The binder, an antibody Fv, covers a patch of helix, strand and loop on an ABM domain-containing protein from Bdelloidea. All structures here, and all effects on ranking, come from computed predictions rather than measurements.

Target sequence: MSSSTVVVVAHVYCRADQMENILSVLRTLTAATRTEPGCIKYDLHQDLSDEKHLTFIEEWENEEALKLHFRTEHFKHGNEQIQAASAKPVEIFKYKKLL

Starting design: VH: QVQLPESGPRLVKPSETLSLTCSVSGESINSDDYLWTWIRQHPGKGLEWIGNIDSSGSTNYSPSLKTRLTISIDTSKNQFYLRLNSATAADTAVYYCARVYSDEDGYFNYRHIDNVWGQGTTVTVSS VL: DIVMTQSPLSLPVTPGEPASISCRSSQSLKNEFGNTTLDWYLQKPGQSPQLLIYLVKFRASGVPDRFSGSGSGTYFTLKISRVEAEDVGVYYCMQSVQRTFTFGQGTKVEIK

Residues are numbered sequentially along each chain, not by an antibody convention. Binder residues are marked heavy-chain or light-chain. Each mutant is made from and compared with the incumbent, the best design so far, which stays until a mutant ranks better.

## Mutant 1: light-chain Phe33

Light-chain Phe33, in CDR-L1, makes a backbone hydrogen bond to the target's Asn79. What happens with tryptophan in place of it?

Result: The mutant ranks worse, and its pose is uncertain. The larger ring may fit poorly, though no reliable contacts show this.

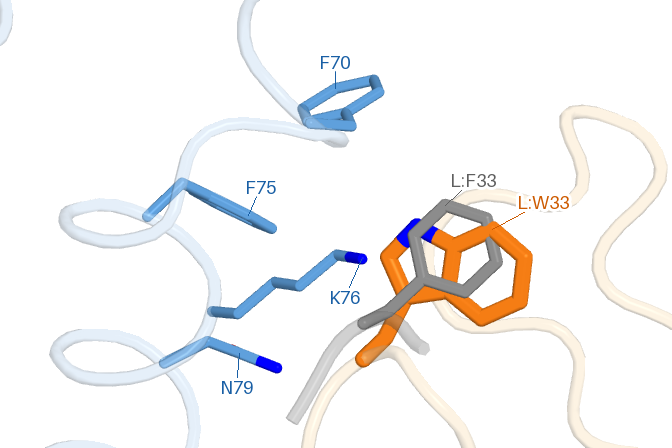
Tryptophan in place of light-chain Phe33 near the target's Phe70, Phe75, Lys76 and Asn79, with the old side chain gray, the new one orange and target residues blue. Each close-up shows one of several predicted models, with close polar atoms joined by dashes; the discussion ignores those that don't recur across predictions.

## Mutant 2: light-chain Phe58

In CDR-L2, light-chain Phe58 rests against the target's loop residues Lys88 and Pro89. How does lysine in place of it fare?

Result: It ranks far worse, with no dependable pose. Lysine probably lacks the flat face that suits proline, and its charge may also repel the target's Lys88.

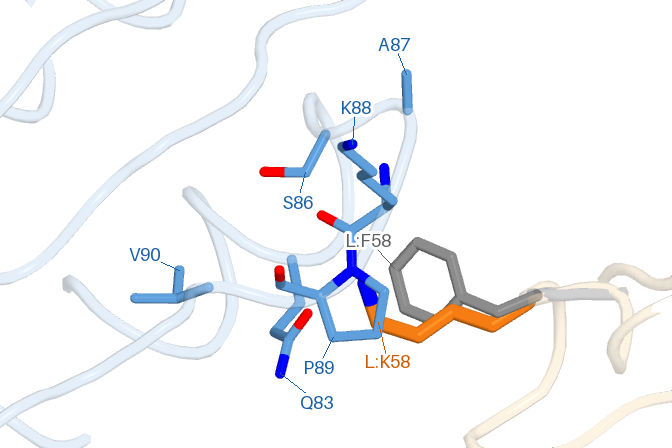
Lysine in place of light-chain Phe58, overlaid on the earlier pose near the target's Lys88 and Pro89.

## Mutant 3: heavy-chain Tyr107

Heavy-chain Tyr107, in CDR-H3, lies against the target's hydrophobic Phe70, Phe75, Val90 and Ile92. What does glutamate in place of this tyrosine do?

Result: The ranking is about the same, so tyrosine stays. Glutamate keeps only the Phe70 contact, while heavy-chain Phe108 now reaches the target's Ile92, perhaps making up some of the loss.

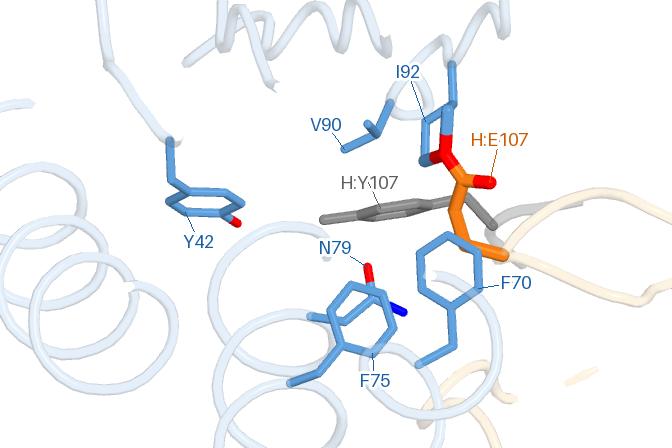
Glutamate in place of heavy-chain Tyr107 near the target's Phe70, Phe75, Val90 and Ile92.

## Mutant 4: heavy-chain Phe108

Also in CDR-H3, heavy-chain Phe108 touches the target's Gln83, Pro89 and Val90. What follows from methionine in place of it?

Result: This mutant ranks far better and becomes the incumbent. Methionine keeps Pro89 and Val90 but leaves Gln83, which now hydrogen-bonds with the backbone of heavy-chain Tyr107. Light-chain Glu32 loses a backbone hydrogen bond to the target's Lys76. A slimmer, flexible side chain plausibly lets CDR-H3 settle more closely.

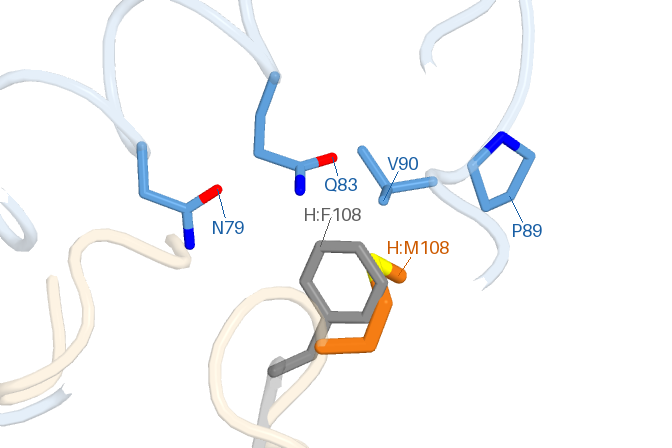
Methionine in place of heavy-chain Phe108 near the target's Gln83, Pro89 and Val90.

## Mutant 5: heavy-chain Tyr107

In the new incumbent, heavy-chain Tyr107 adds the target's Ala10 to its hydrophobic contacts, hydrogen-bonds to Glu58, and makes backbone hydrogen bonds to Asn79 and Gln83. How does phenylalanine in place of it compare?

Result: Phenylalanine ranks worse. The ring still meets Phe70, Phe75, Val90 and Ile92, but the Ala10 contact and those hydrogen bonds disappear. The hydroxyl probably anchors the ring to Glu58, a bond absent from the starting design, where glutamate was tolerated.

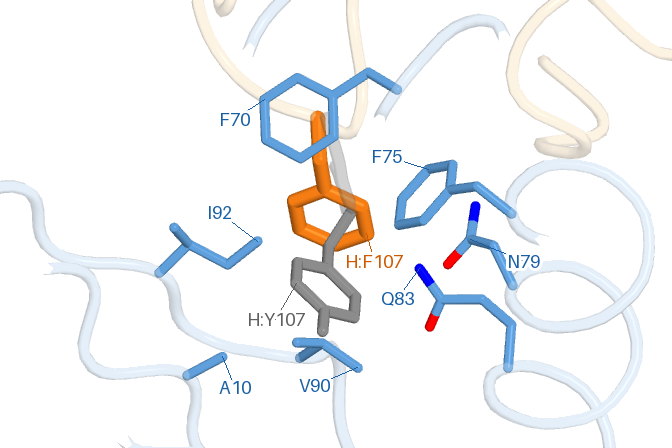
Phenylalanine in place of heavy-chain Tyr107 near the target's Ala10, Phe70, Phe75 and Ile92.

## Mutant 6: light-chain Glu32

Light-chain Glu32, in CDR-L1, now forms a salt bridge with the target's Arg71. What is the effect of tryptophan in place of it?

Result: The design ranks far worse and cannot be placed reliably on the target. Trading a complementary charge for a bulky neutral ring is the likely cost.

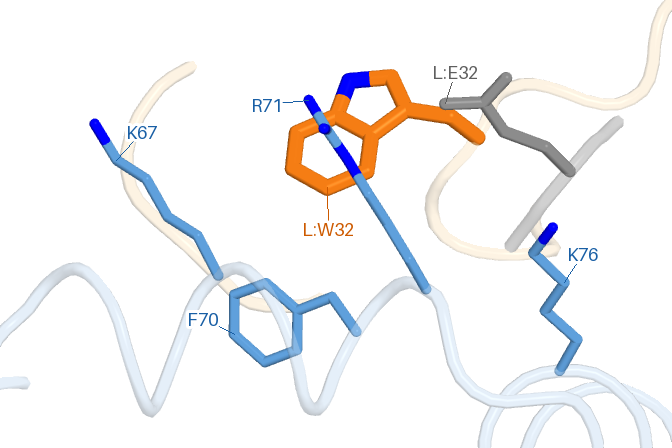
Tryptophan in place of light-chain Glu32 near the target's Lys67, Arg71 and Lys76.

## Mutant 7: light-chain Phe33

Light-chain Phe33 now leans on the target's Phe70 and Arg71, retaining its backbone bond to Asn79. What about aspartate in place of it?

Result: Aspartate ranks far worse, leaving the pose in doubt. Although arginine is nearby, a short acid presumably cannot replace a ring that covers nonpolar surface.

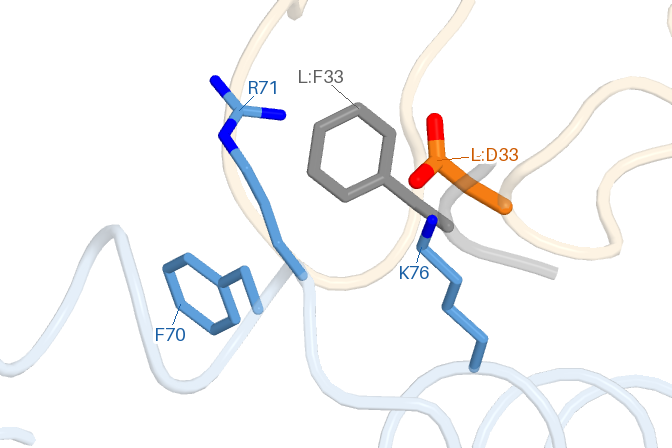
Aspartate in place of light-chain Phe33 near the target's Phe70, Arg71 and Lys76.

## Mutant 8: light-chain Phe58

Light-chain Phe58 still sits against the target's Lys88 and Pro89. Where does valine in place of it rank?

Result: It ranks far worse, without a trustworthy pose. Valine is hydrophobic but short and branched, so the site seems to need the ring's reach or flatness.

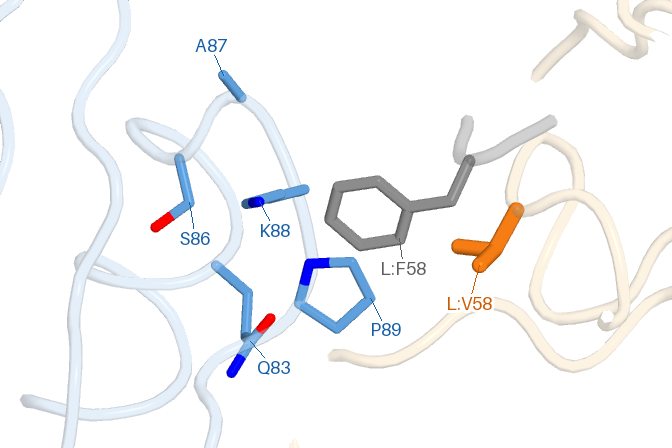
Valine in place of light-chain Phe58 near the target's Ser86, Ala87, Lys88 and Pro89.

## Mutant 9: heavy-chain Tyr107

Heavy-chain Tyr107 combines hydrophobic packing with its bond to the target's Glu58. What changes with methionine in place of it?

Result: The substitution ranks worse. Methionine touches the target's Phe75, Asn79, Val90 and Ile92 and keeps the backbone bond to Asn79, but loses Ala10, Phe70, Glu58 and Gln83. As with phenylalanine, nonpolar contact alone appears insufficient in this incumbent.

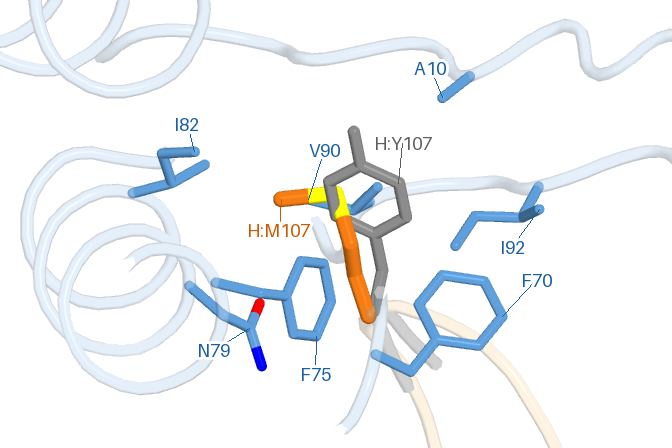
Methionine in place of heavy-chain Tyr107 near the target's Phe75, Asn79, Val90 and Ile92.

## Mutant 10: light-chain Asn31

Light-chain Asn31, in CDR-L1, only grazes the target's Lys76. What comes of tyrosine in place of it?

Result: The mutant ranks far worse, and no clear pose emerges. The contacts do not explain this; asparagine may help shape the loop.

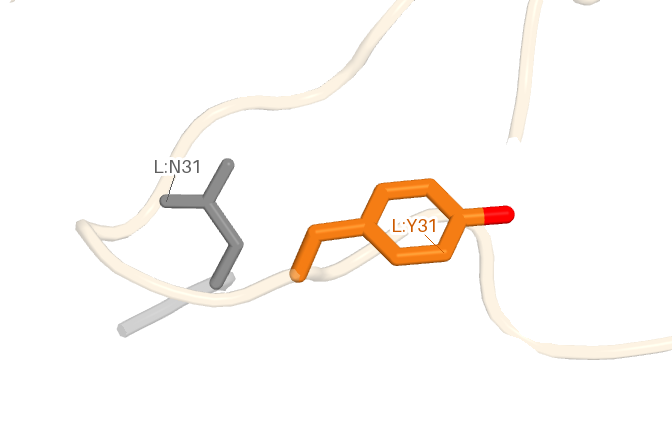
Tyrosine in place of light-chain Asn31, with no target residue close enough to draw.

## Mutant 11: light-chain Phe33

The ring of light-chain Phe33 meets the target's Phe70 and Arg71. How does the design do with methionine in place of it?

Result: It ranks far worse. Methionine keeps Phe70 and the Asn79 bond but trades Arg71 for Phe75, while heavy-chain Tyr107 loses the target's Ala10 and its own backbone bond to Asn79. Together with tryptophan and aspartate, this suggests that phenylalanine's particular size and shape matter.

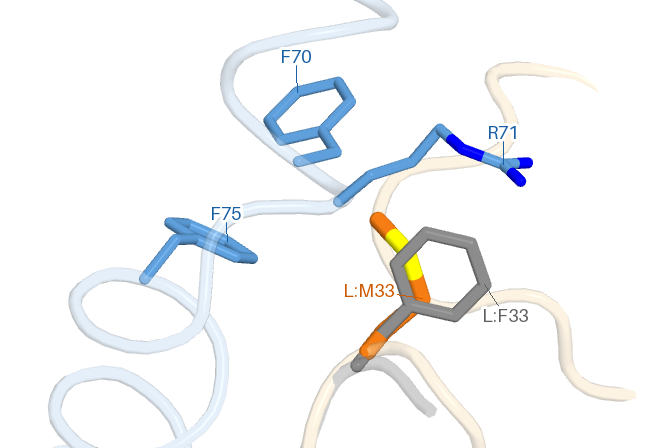
Methionine in place of light-chain Phe33 near the target's Phe70, Arg71 and Phe75.

## Mutant 12: light-chain Gly34

Light-chain Gly34, in CDR-L1, brushes the target's helical Lys76, Asn79 and Glu80. What does alanine in place of it bring?

Result: Adding this methyl group makes the design rank far worse. Alanine contacts Lys76, but light-chain Lys30 stops packing against the target's Glu80, and light-chain Lys57 loses its bond to the target's Ser86 backbone. The loop may need glycine's backbone freedom or its close approach to the helix.

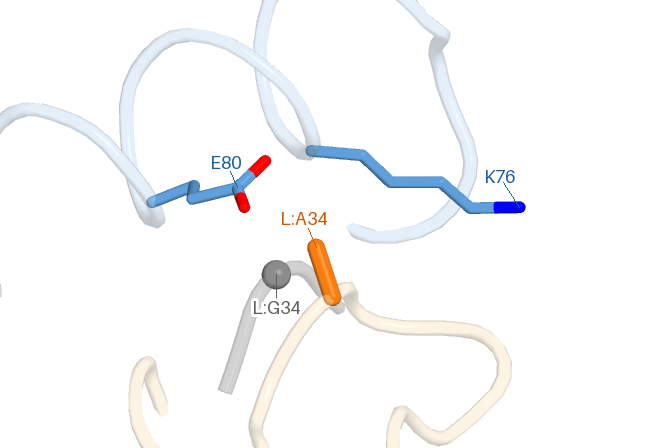
Alanine in place of light-chain Gly34 near the target's Lys76 and Glu80.

## Mutant 13: light-chain Gly34

Light-chain Gly34 offers no side chain to the target's Lys76, Asn79 and Glu80. What happens with phenylalanine in place of it?

Result: This too ranks far worse. The ring reaches the target's Lys76, His77 and Glu80, but heavy-chain Tyr107 loses its Ala10 contact and Asn79 bond. A side chain here, small or large, seems to unsettle contacts elsewhere.

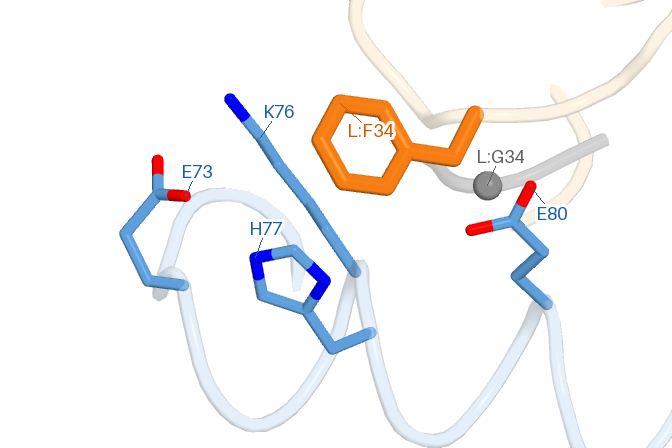
Phenylalanine in place of light-chain Gly34 near the target's Lys76, His77 and Glu80.

## Mutant 14: light-chain Phe58

Light-chain Phe58 covers the target's Lys88 and Pro89. How does the neutral, polar asparagine fare in place of it?

Result: Asparagine ranks far worse, with an uncertain pose. Charged, aliphatic and polar replacements all fall short, pointing to the lost aromatic ring as the likely common cause.

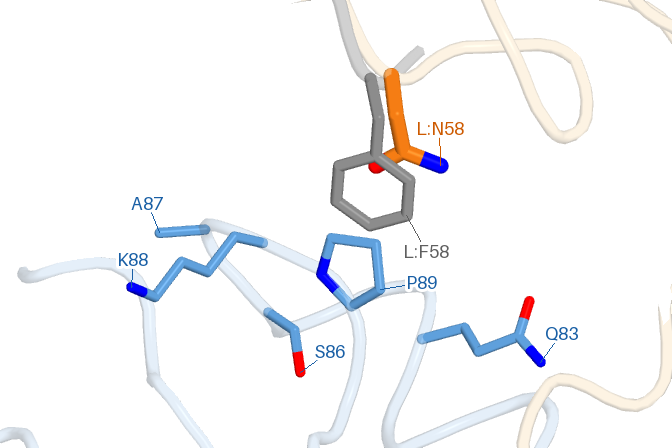
Asparagine in place of light-chain Phe58 near the target's Ser86, Lys88 and Pro89.

## Mutant 15: light-chain Tyr54

Light-chain Tyr54, a framework residue, lies against the target's Pro89. What is the outcome with aspartate in place of it?

Result: The design ranks far worse. Aspartate makes no consistent contact with the target, probably because a short, charged group cannot cover proline as a ring does.

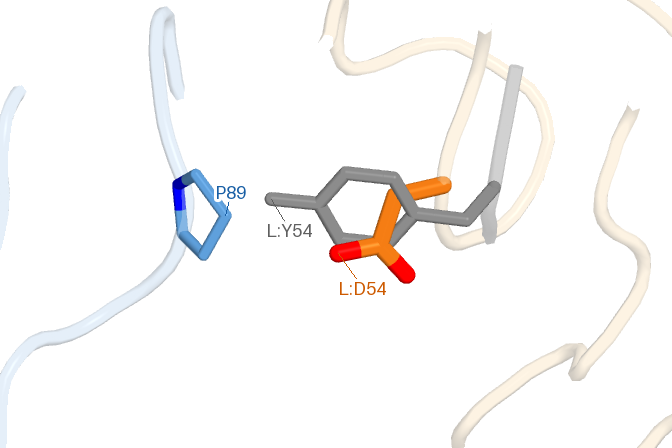
Aspartate in place of light-chain Tyr54 near the target's Pro89.

## Mutant 16: light-chain Asn35

In the incumbent, light-chain Asn35 of CDR-L1 makes only slight contact with the target's Asn79 and Gln83. What does leucine in place of it do?

Result: Leucine ranks better and is carried forward. It nestles against Gln83, which gains backbone hydrogen bonds from light-chain Thr36 and Leu55 while losing the one from heavy-chain Tyr107. Heavy-chain Met108 also reaches the target's Ile92. Leucine plausibly steadies the glutamine by covering its nonpolar stem.

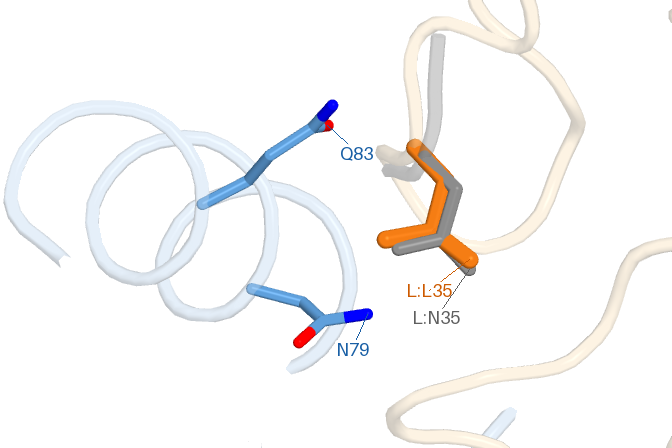
Leucine in place of light-chain Asn35 near the target's Asn79 and Gln83.

## What this target wants

The best design carries methionine in place of heavy-chain Phe108 and leucine in place of light-chain Asn35. It ranks far better than the start, with a confidently predicted interface.

Final design: VH: QVQLPESGPRLVKPSETLSLTCSVSGESINSDDYLWTWIRQHPGKGLEWIGNIDSSGSTNYSPSLKTRLTISIDTSKNQFYLRLNSATAADTAVYYCARVYSDEDGYMNYRHIDNVWGQGTTVTVSS VL: DIVMTQSPLSLPVTPGEPASISCRSSQSLKNEFGLTTLDWYLQKPGQSPQLLIYLVKFRASGVPDRFSGSGSGTYFTLKISRVEAEDVGVYYCMQSVQRTFTFGQGTKVEIK

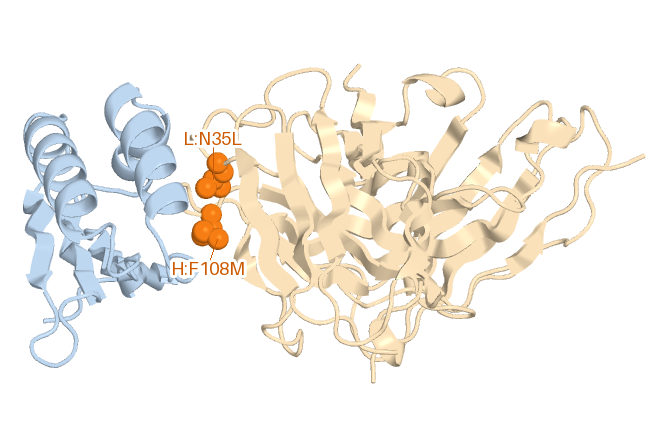
The whole final complex, with the target pale blue, the binder pale orange and the substituted side chains as orange spheres.

At the target's hydrophobic patch of Ala10, Phe70, Phe75, Val90 and Ile92, the predictions favor heavy-chain Tyr107, which both packs and, in the final model, hydrogen-bonds to the target's Tyr42 and Glu58. Beside it, they prefer flexible methionine to phenylalanine at heavy-chain 108.

Along the helical surface, they favor an acid at light-chain 32 for the target's Arg71, phenylalanine at light-chain 33 for Phe70 and Arg71, and leucine at light-chain 35 for Gln83. At the loop around the target's Pro89, they favor the rings of light-chain Tyr54 and Phe58.

The final model also has salt bridges from light-chain Lys30 to the target's Glu80 and from heavy-chain Asp105 to its Lys94. Light-chain Lys57 bonds to the target's backbone despite the like charge of nearby Arg15. None of these binder positions is tested by substitution.

The predictions argue against stripping the light-chain rings or enlarging the one at 33, removing the heavy-chain Tyr107 hydroxyl once Met108 is present, and adding bulk at light-chain 31, 32 or 34. Even residues that scarcely touch the target, such as light-chain Asn31 and Gly34, can be costly to change.